Engineer: The target is cytidylate kinase from Natronomonas pharaonis, and the site is a largely helical surface rich in charged side chains.

The target sequence is: MLITISGPAGSGKSTVAAGLAESLGYEHVSGGDIFRDLADDRGLTPLELNKRAEEDDQIDRDLDRKQRDIAESRDDIVLESRLAGWMAGEHADFRIWLDAPLSVRAERIADREDKSVELAHNETKERGKSEALRYREYYNIDIEDRSIYDLALNTARLSPDGVRAVVESAVNAYAPDDDEGQTPVEGVTYEF

The starting minibinder, of 86 residues, is: GNEKYIEKLKDIKEKLRNGEITPDEAIKGINRVFDLMAKENGGLSDEVMRIYRNAMDVFFDIGAKTKPDVLEVLDMIIESLEKLDQ

Predicted complex (target, then binder):
């Protein structure tokens, strides 16, 4: 089964994705893993690729394409990135969105990265705005459209273990042959 | 302009280069400089925020945090801030 986990920074998606993959005996493929793989493909260090990505919008498109290629060719994975649910398209069996209020996410990021809450808040807000613009311009995707997700969970009042337990229960309950409510993501078509 | 903050970043770079501070201590120093910049200027401009965000992506999303990595990121930050002042 292919499962996607998406969400904004500070939502807990990386920790939950790793834990879910471990519980299922699946591989966890993160946005960072895809980035490092693209760098290796080009004979670059990750820092060299990041520098080129600042000057060349095609690098971001190539990273998004790799997500689509993984979804088309791989199975028994948890694909974790902000856009994974959209990029996996019809190949995703179960799509998960993990969220939390901006103030909660900012506090988590500030603690993890040892910075002020105000700096983390403004950084996270800018990131969200920048990403929403990029997805609309590149793919005509409204990242705020949650209708594609089978589970959307506010993680603010749950521990990492609590979020993992909810997500595992949802995945274990997934029964597409018996469920009338499943709506696949149709018509997701974009140029890379 | 950004001369005050550029000098603070150059000081962090020199201390890291000579082994006076660790890479983790240098990253914390970078955060303190940007916190100071935000406090003194009523926030960061869109351009400065993008510079900062890119550095944080390198450190925490990509995970490139060795001494050579942090030295190179410091150079990139300093160069970008100098270009904004031109």
């Amino acid at each position: 089964m292919l499962i996607t986990i998406s969400g904004p920074a500070g939502s807990g998606k990386s920790t939950v994705a790793a834990g879910l993959a471990e519980s299922l005996g699946y591989e966890h493929v993160s946005g960072g893993d895809i980035f490092r793989d693209l760098a290796d493909d080009r004979g670059l260090t990750p820092l060299e690729l990041n520098k080129r990505a600042e000057e060349d919008d095609q690098i971001d498109r190539d990273l998004d394409r790799k997500q689509r290629d993984i979804a088309e060719s791989r199975d028994d994975i948890v694909l974790e990135s902000r856009l994974a649910g959209w990029m996996a398209g019809e190949h995703a069996d179960f799509r998960i969105w993990l969220d939390a209020p901006l103030s909660v996410r900012a506090e988590r990021i500030a603690d993890r990265e040892d910075k002020s809450v105000e700096l983390a808040h403004n950084e996270t807000k800018e990131r969200g705005k920048s990403e929403a613009l990029r997805y609309r311009e590149y793919y005509n995707i409204d990242i705020e459209d949650r209708s594609i997700y089978d589970l959307a969970l506010n993680t603010a009042r749950l521990s990492p273990d609590g979020v993992r337990a909810v997500v595992e229960s949802a995945v274990n309950a997934y029964a597409p042959d018996d469920d009338e409510g499943q709506t696949p993501v149709e018509g997701v078509t974009y140029e890379f | 302009g950004n001369e005050k903050y550029i000098e603070k970043l150059k000081d962090i770079k020199e201390k890291l280069r000579n082994g006076e501070i660790t890479p983790d201590e240098a990253i914390k120093g970078i955060n303190r400089v940007f916190d100071l910049m935000a406090k003194e200027n009523g926030g960061l401009s869109d351009e400065v925020m993008r510079i900062y965000r890119n550095a944080m992506d390198v450190f925490f999303d990509i995970g490139a945090k060795t001494k050579p990595d942090v030295l190179e990121v410091l150079d990139m930050i300093i160069e970008s801030l100098e270009k904004l002042d031109q």

Analyst: Every effect comes from a model's assessment of a predicted interface, so structures and outcomes alike are computed rather than measured. Each mutant is compared with the parent, the best design so far.

Engineer: What do M49F, I51V, R53M and A55V do together in helix 3?

Analyst: Predicted affinity is about the same, so the parent stays. F49 lies against target N122, E123 and E126, as methionine does. M53 removes a positive charge near target R127 and hydrogen-bonds to it through the backbone, but gives up a bond to target S130, so gains and losses may cancel. Positions 51 and 55 make no lasting target contact.

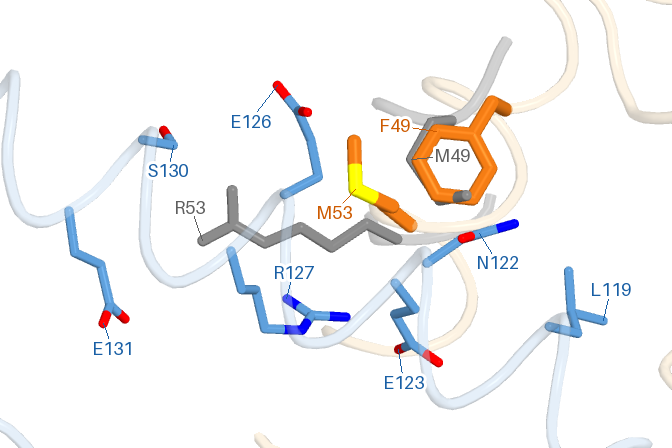
M49F and R53M near target E123, E126 and R127, with old side chains gray, new ones orange and target residues blue. Dashes in these pictures mark polar contacts in a single prediction; the discussion ignores those that don't recur across predictions.

Engineer: And M49Q alone?

Analyst: Predicted affinity is lower. Glutamine hydrogen-bonds to the backbone of target N122 but loses methionine's contact with target E123. Despite its charges, this patch may prefer a nonpolar partner.

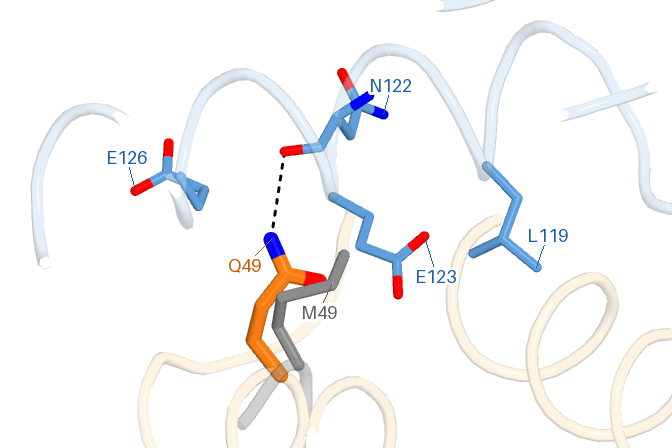
M49Q beside target N122, E123 and E126.

Engineer: What about Y52K, a turn further along?

Analyst: It is predicted to diminish binding. Tyrosine hydrogen-bonds to target K115 and rests on L119 and E123, whereas lysine only grazes target D114. The binder shifts, and its K28 and N31 lose their contacts, suggesting that the ring helps hold it in place.

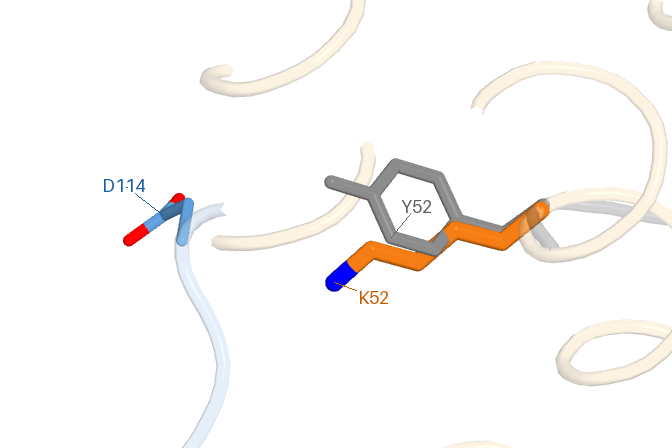
Y52K near target D114, with the old binder laid onto the new pose.

Engineer: How does D35S in helix 2 fare?

Analyst: Predicted affinity increases slightly, and this mutant becomes the parent. Serine keeps the hydrogen bond to the backbone of target S116, though not the one to its side chain. Contact with target L119 passes from position 35 to binder L44. A small, neutral side chain seems sufficient beside this loop.

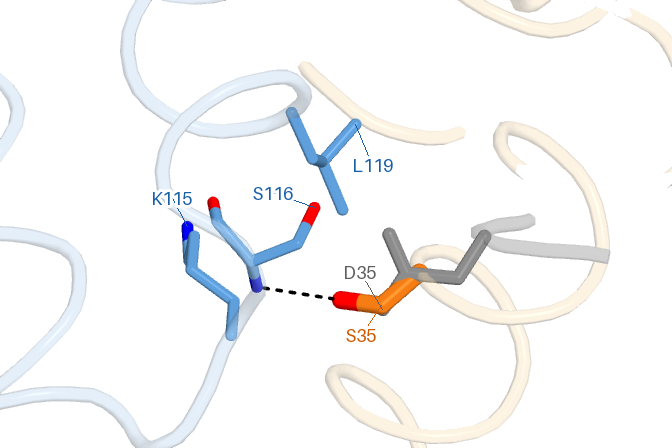
D35S with target K115, S116 and L119.

Engineer: Back in helix 3, what does M56E do?

Analyst: The predicted effect is negative. Glutamate keeps methionine's contact with target E123 and forms a salt bridge with target K115, but brings its charge close to target E113 and E123. That repulsion probably outweighs the bridge.

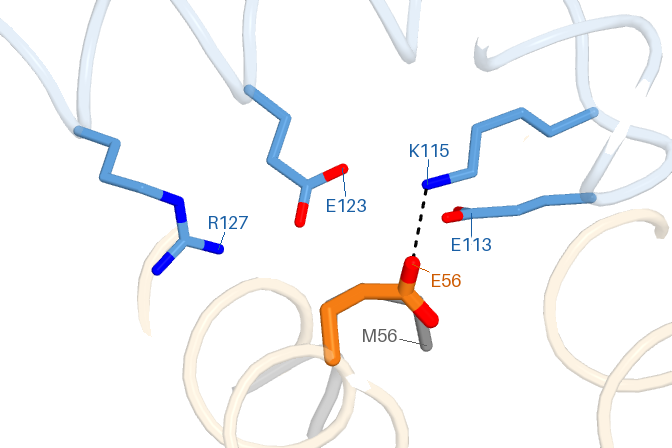
M56E among target E113, K115, E123 and R127.

Engineer: And G63Q, in the loop after that helix?

Analyst: Predicted affinity hardly moves, so glycine stays. Glycine only brushes target R36, and glutamine is similarly marginal against target S14 and R36.

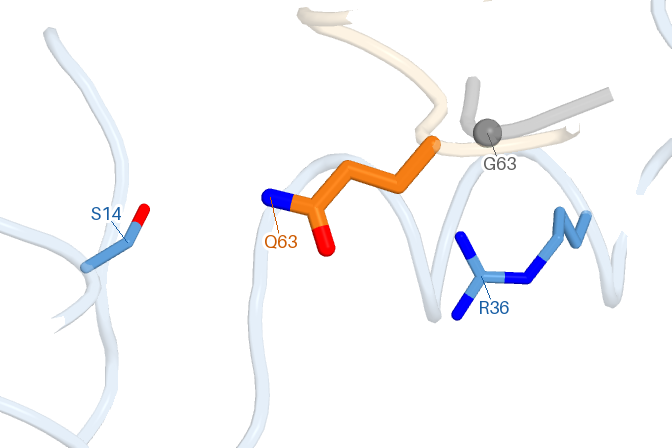
G63Q near target S14 and R36.

Engineer: What happens with N31Y, R53H, D61W and G63Y combined?

Analyst: Predicted affinity is far lower. In the parent, N31 hydrogen-bonds to the backbone of target E113, R53 lies against target E126 and R127, and D61 forms a salt bridge with that arginine. The mutant cannot be placed reliably, so its contacts offer no explanation and no single change takes the blame.

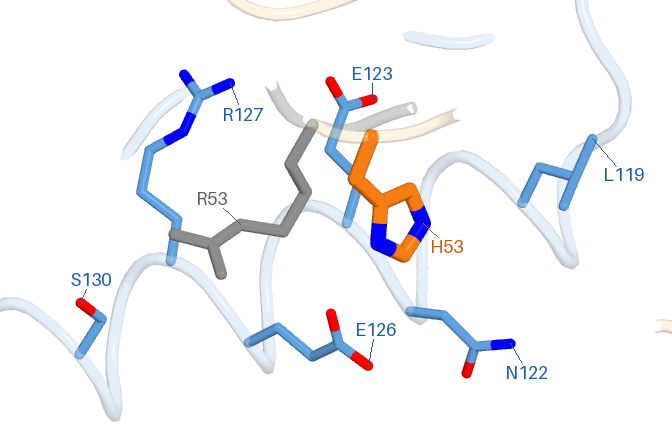
R53H near target E126, R127 and S130.

Engineer: What about M56T?

Analyst: That is predicted to boost binding, and it is carried forward alongside D35S. Threonine still touches target E123 and adds hydrogen bonds to target E123 and R127, while binder D57 gains one to target N50. A compact, uncharged hydroxyl can both donate and accept, which plausibly suits a spot between opposite charges.

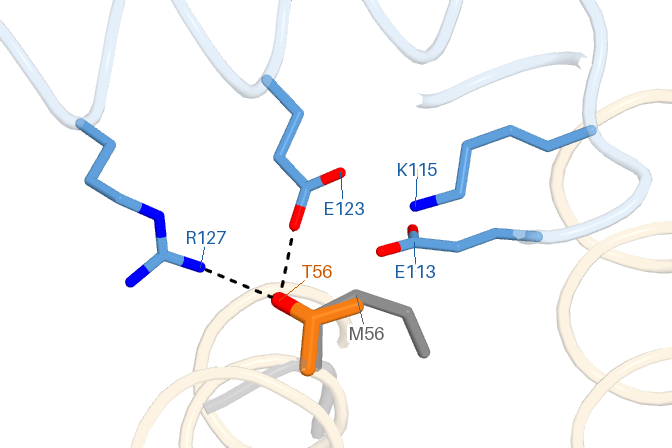
M56T among target E113, K115, E123 and R127.

Engineer: How does D69Y in helix 4 compare?

Analyst: Predicted affinity decreases. Aspartate scarcely reaches target P46, while tyrosine settles against target T45 and P46. However, hydrogen bonds from binder N54 to target E54 and from binder T56 to target R127 disappear. Accommodating the ring may cost more elsewhere than it gains locally.

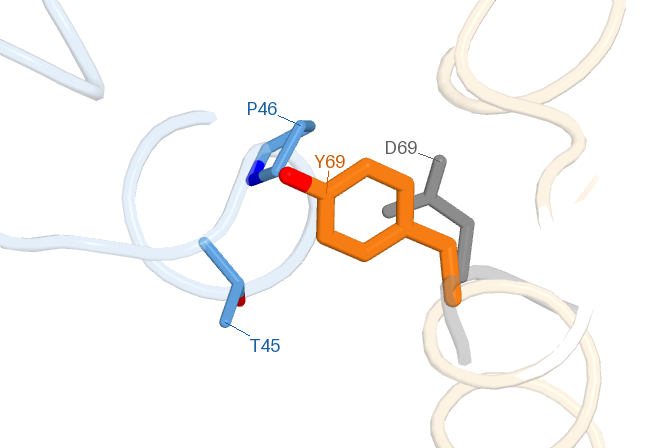
D69Y beside target T45 and P46.

Engineer: And N31R, R32K, I62D and G63I together?

Analyst: The predicted effect is strongly negative. The parent's R32 forms a salt bridge with target D114, and its I62 nestles against target F35, R36 and N50. Aspartate seems a poor substitute for that nonpolar side chain, but the mutant's placement is too uncertain to show this, and the changes are not separated.

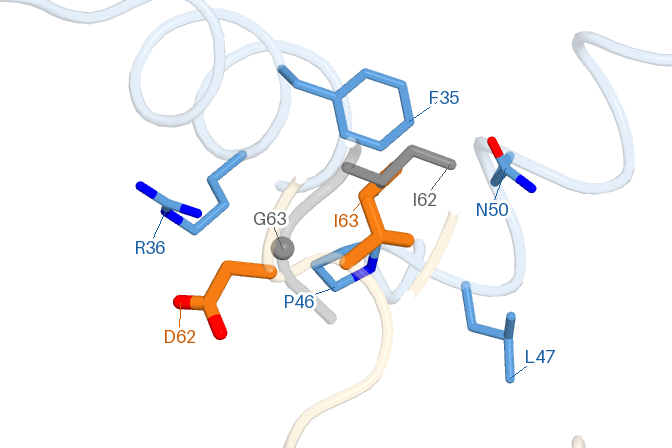
I62D and G63I near target F35, R36 and N50, with the old binder laid onto the new pose.

Engineer: What does T56S do?

Analyst: Predicted affinity is essentially unchanged, and threonine stays. Serine keeps the hydrogen bond to target E123 without the one to R127, which suggests that the bond to E123 is the more important of the two.

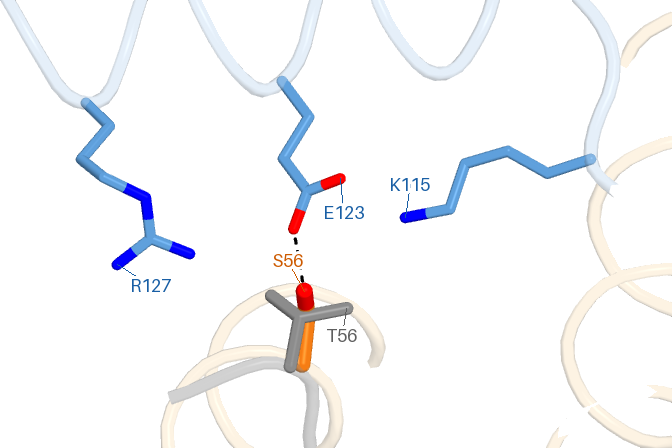
T56S with target K115, E123 and R127.

Engineer: What about N31Q, R50N, I62D and E72H as a set?

Analyst: Predicted affinity decreases sharply. In the parent, binder R50 pairs with target E54, and binder E72 hydrogen-bonds to target T45. No trustworthy arrangement emerges for the mutant. Like the previous combination, it alters N31 and includes I62D, which casts suspicion on both without isolating either.

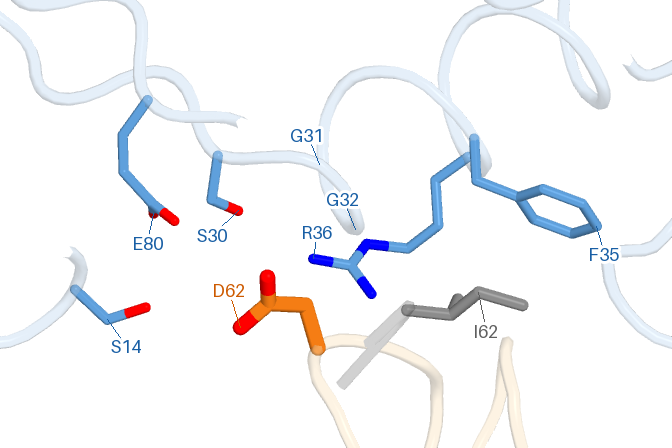
I62D near target G32, F35 and R36.

Engineer: And T56H?

Analyst: It is predicted to diminish binding greatly. Histidine bonds to target E113 in place of threonine's partners, target E123 and R127, and binder D57 loses its bond to target N50. The ring is probably too bulky to sit where a small hydroxyl does.

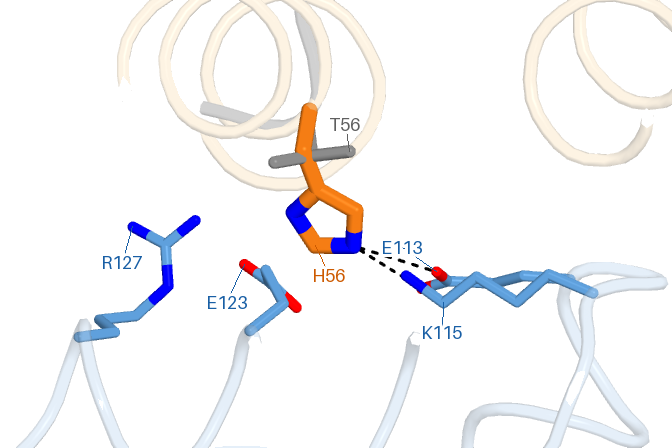
T56H among target E113, K115, E123 and R127.

Engineer: How do A38Y, M49F, F60Y and M76Y fare together?

Analyst: Predicted affinity is slightly higher, and all four are kept. In helix 2, Y38 reaches target E118, L119 and N122, where alanine has no stable contact. F49 keeps target E123 and trades N122 for E126, while Y60 rests on target E113 as phenylalanine does. In helix 4, Y76 adds target K51 to its contact with L47. Broader aromatic coverage may help, but no one change can be credited.

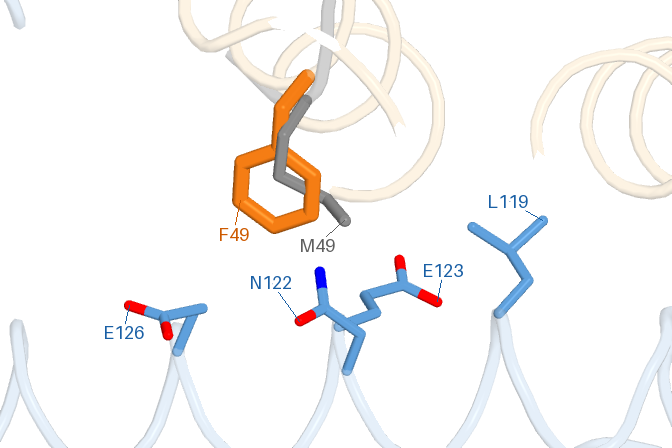
M49F beside target L119, N122, E123 and E126.

Engineer: Which design ranks best overall?

Analyst: That last mutant, carrying D35S, A38Y, M49F, M56T, F60Y and M76Y. Its predicted affinity is far higher than the starting design's, and its interface is modelled with confidence.

Its sequence is: GNEKYIEKLKDIKEKLRNGEITPDEAIKGINRVFSLMYKENGGLSDEVFRIYRNATDVFYDIGAKTKPDVLEVLDYIIESLEKLDQ

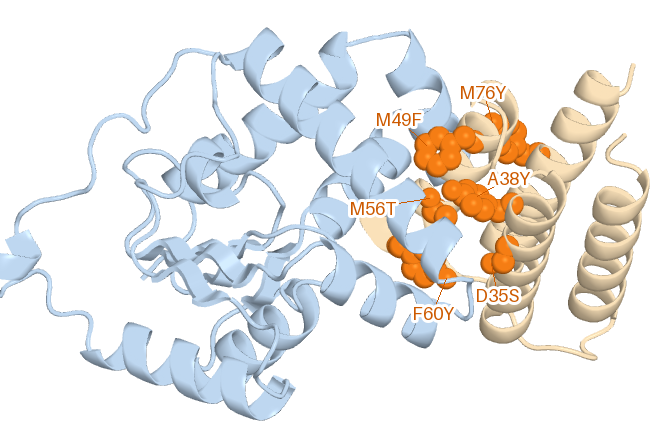
The final complex, with the target pale blue, the binder pale orange and side chains that differ from the start as orange spheres.

Engineer: So what does this target want from a binder?

Analyst: The predictions favor a small hydroxyl side chain, threonine or serine, at binder position 56, bonding to target E123. They also favor tyrosine over lysine at 52, against target K115 and L119, and mildly prefer serine to aspartate at 35, beside target S116. Position 49 appears to suit a nonpolar residue, and aromatics at 38, 49, 60 and 76 are slightly favored as a group.

The best design also holds the target's E113 to K115 stretch with N31 and R32, pairs D57 and D61 with target R127, and sets I62 against target F35, though none of these is tested alone. The predictions argue against glutamate or histidine at 56, glutamine at 49, tyrosine at 69, and combinations that replace N31 along with D61 or I62.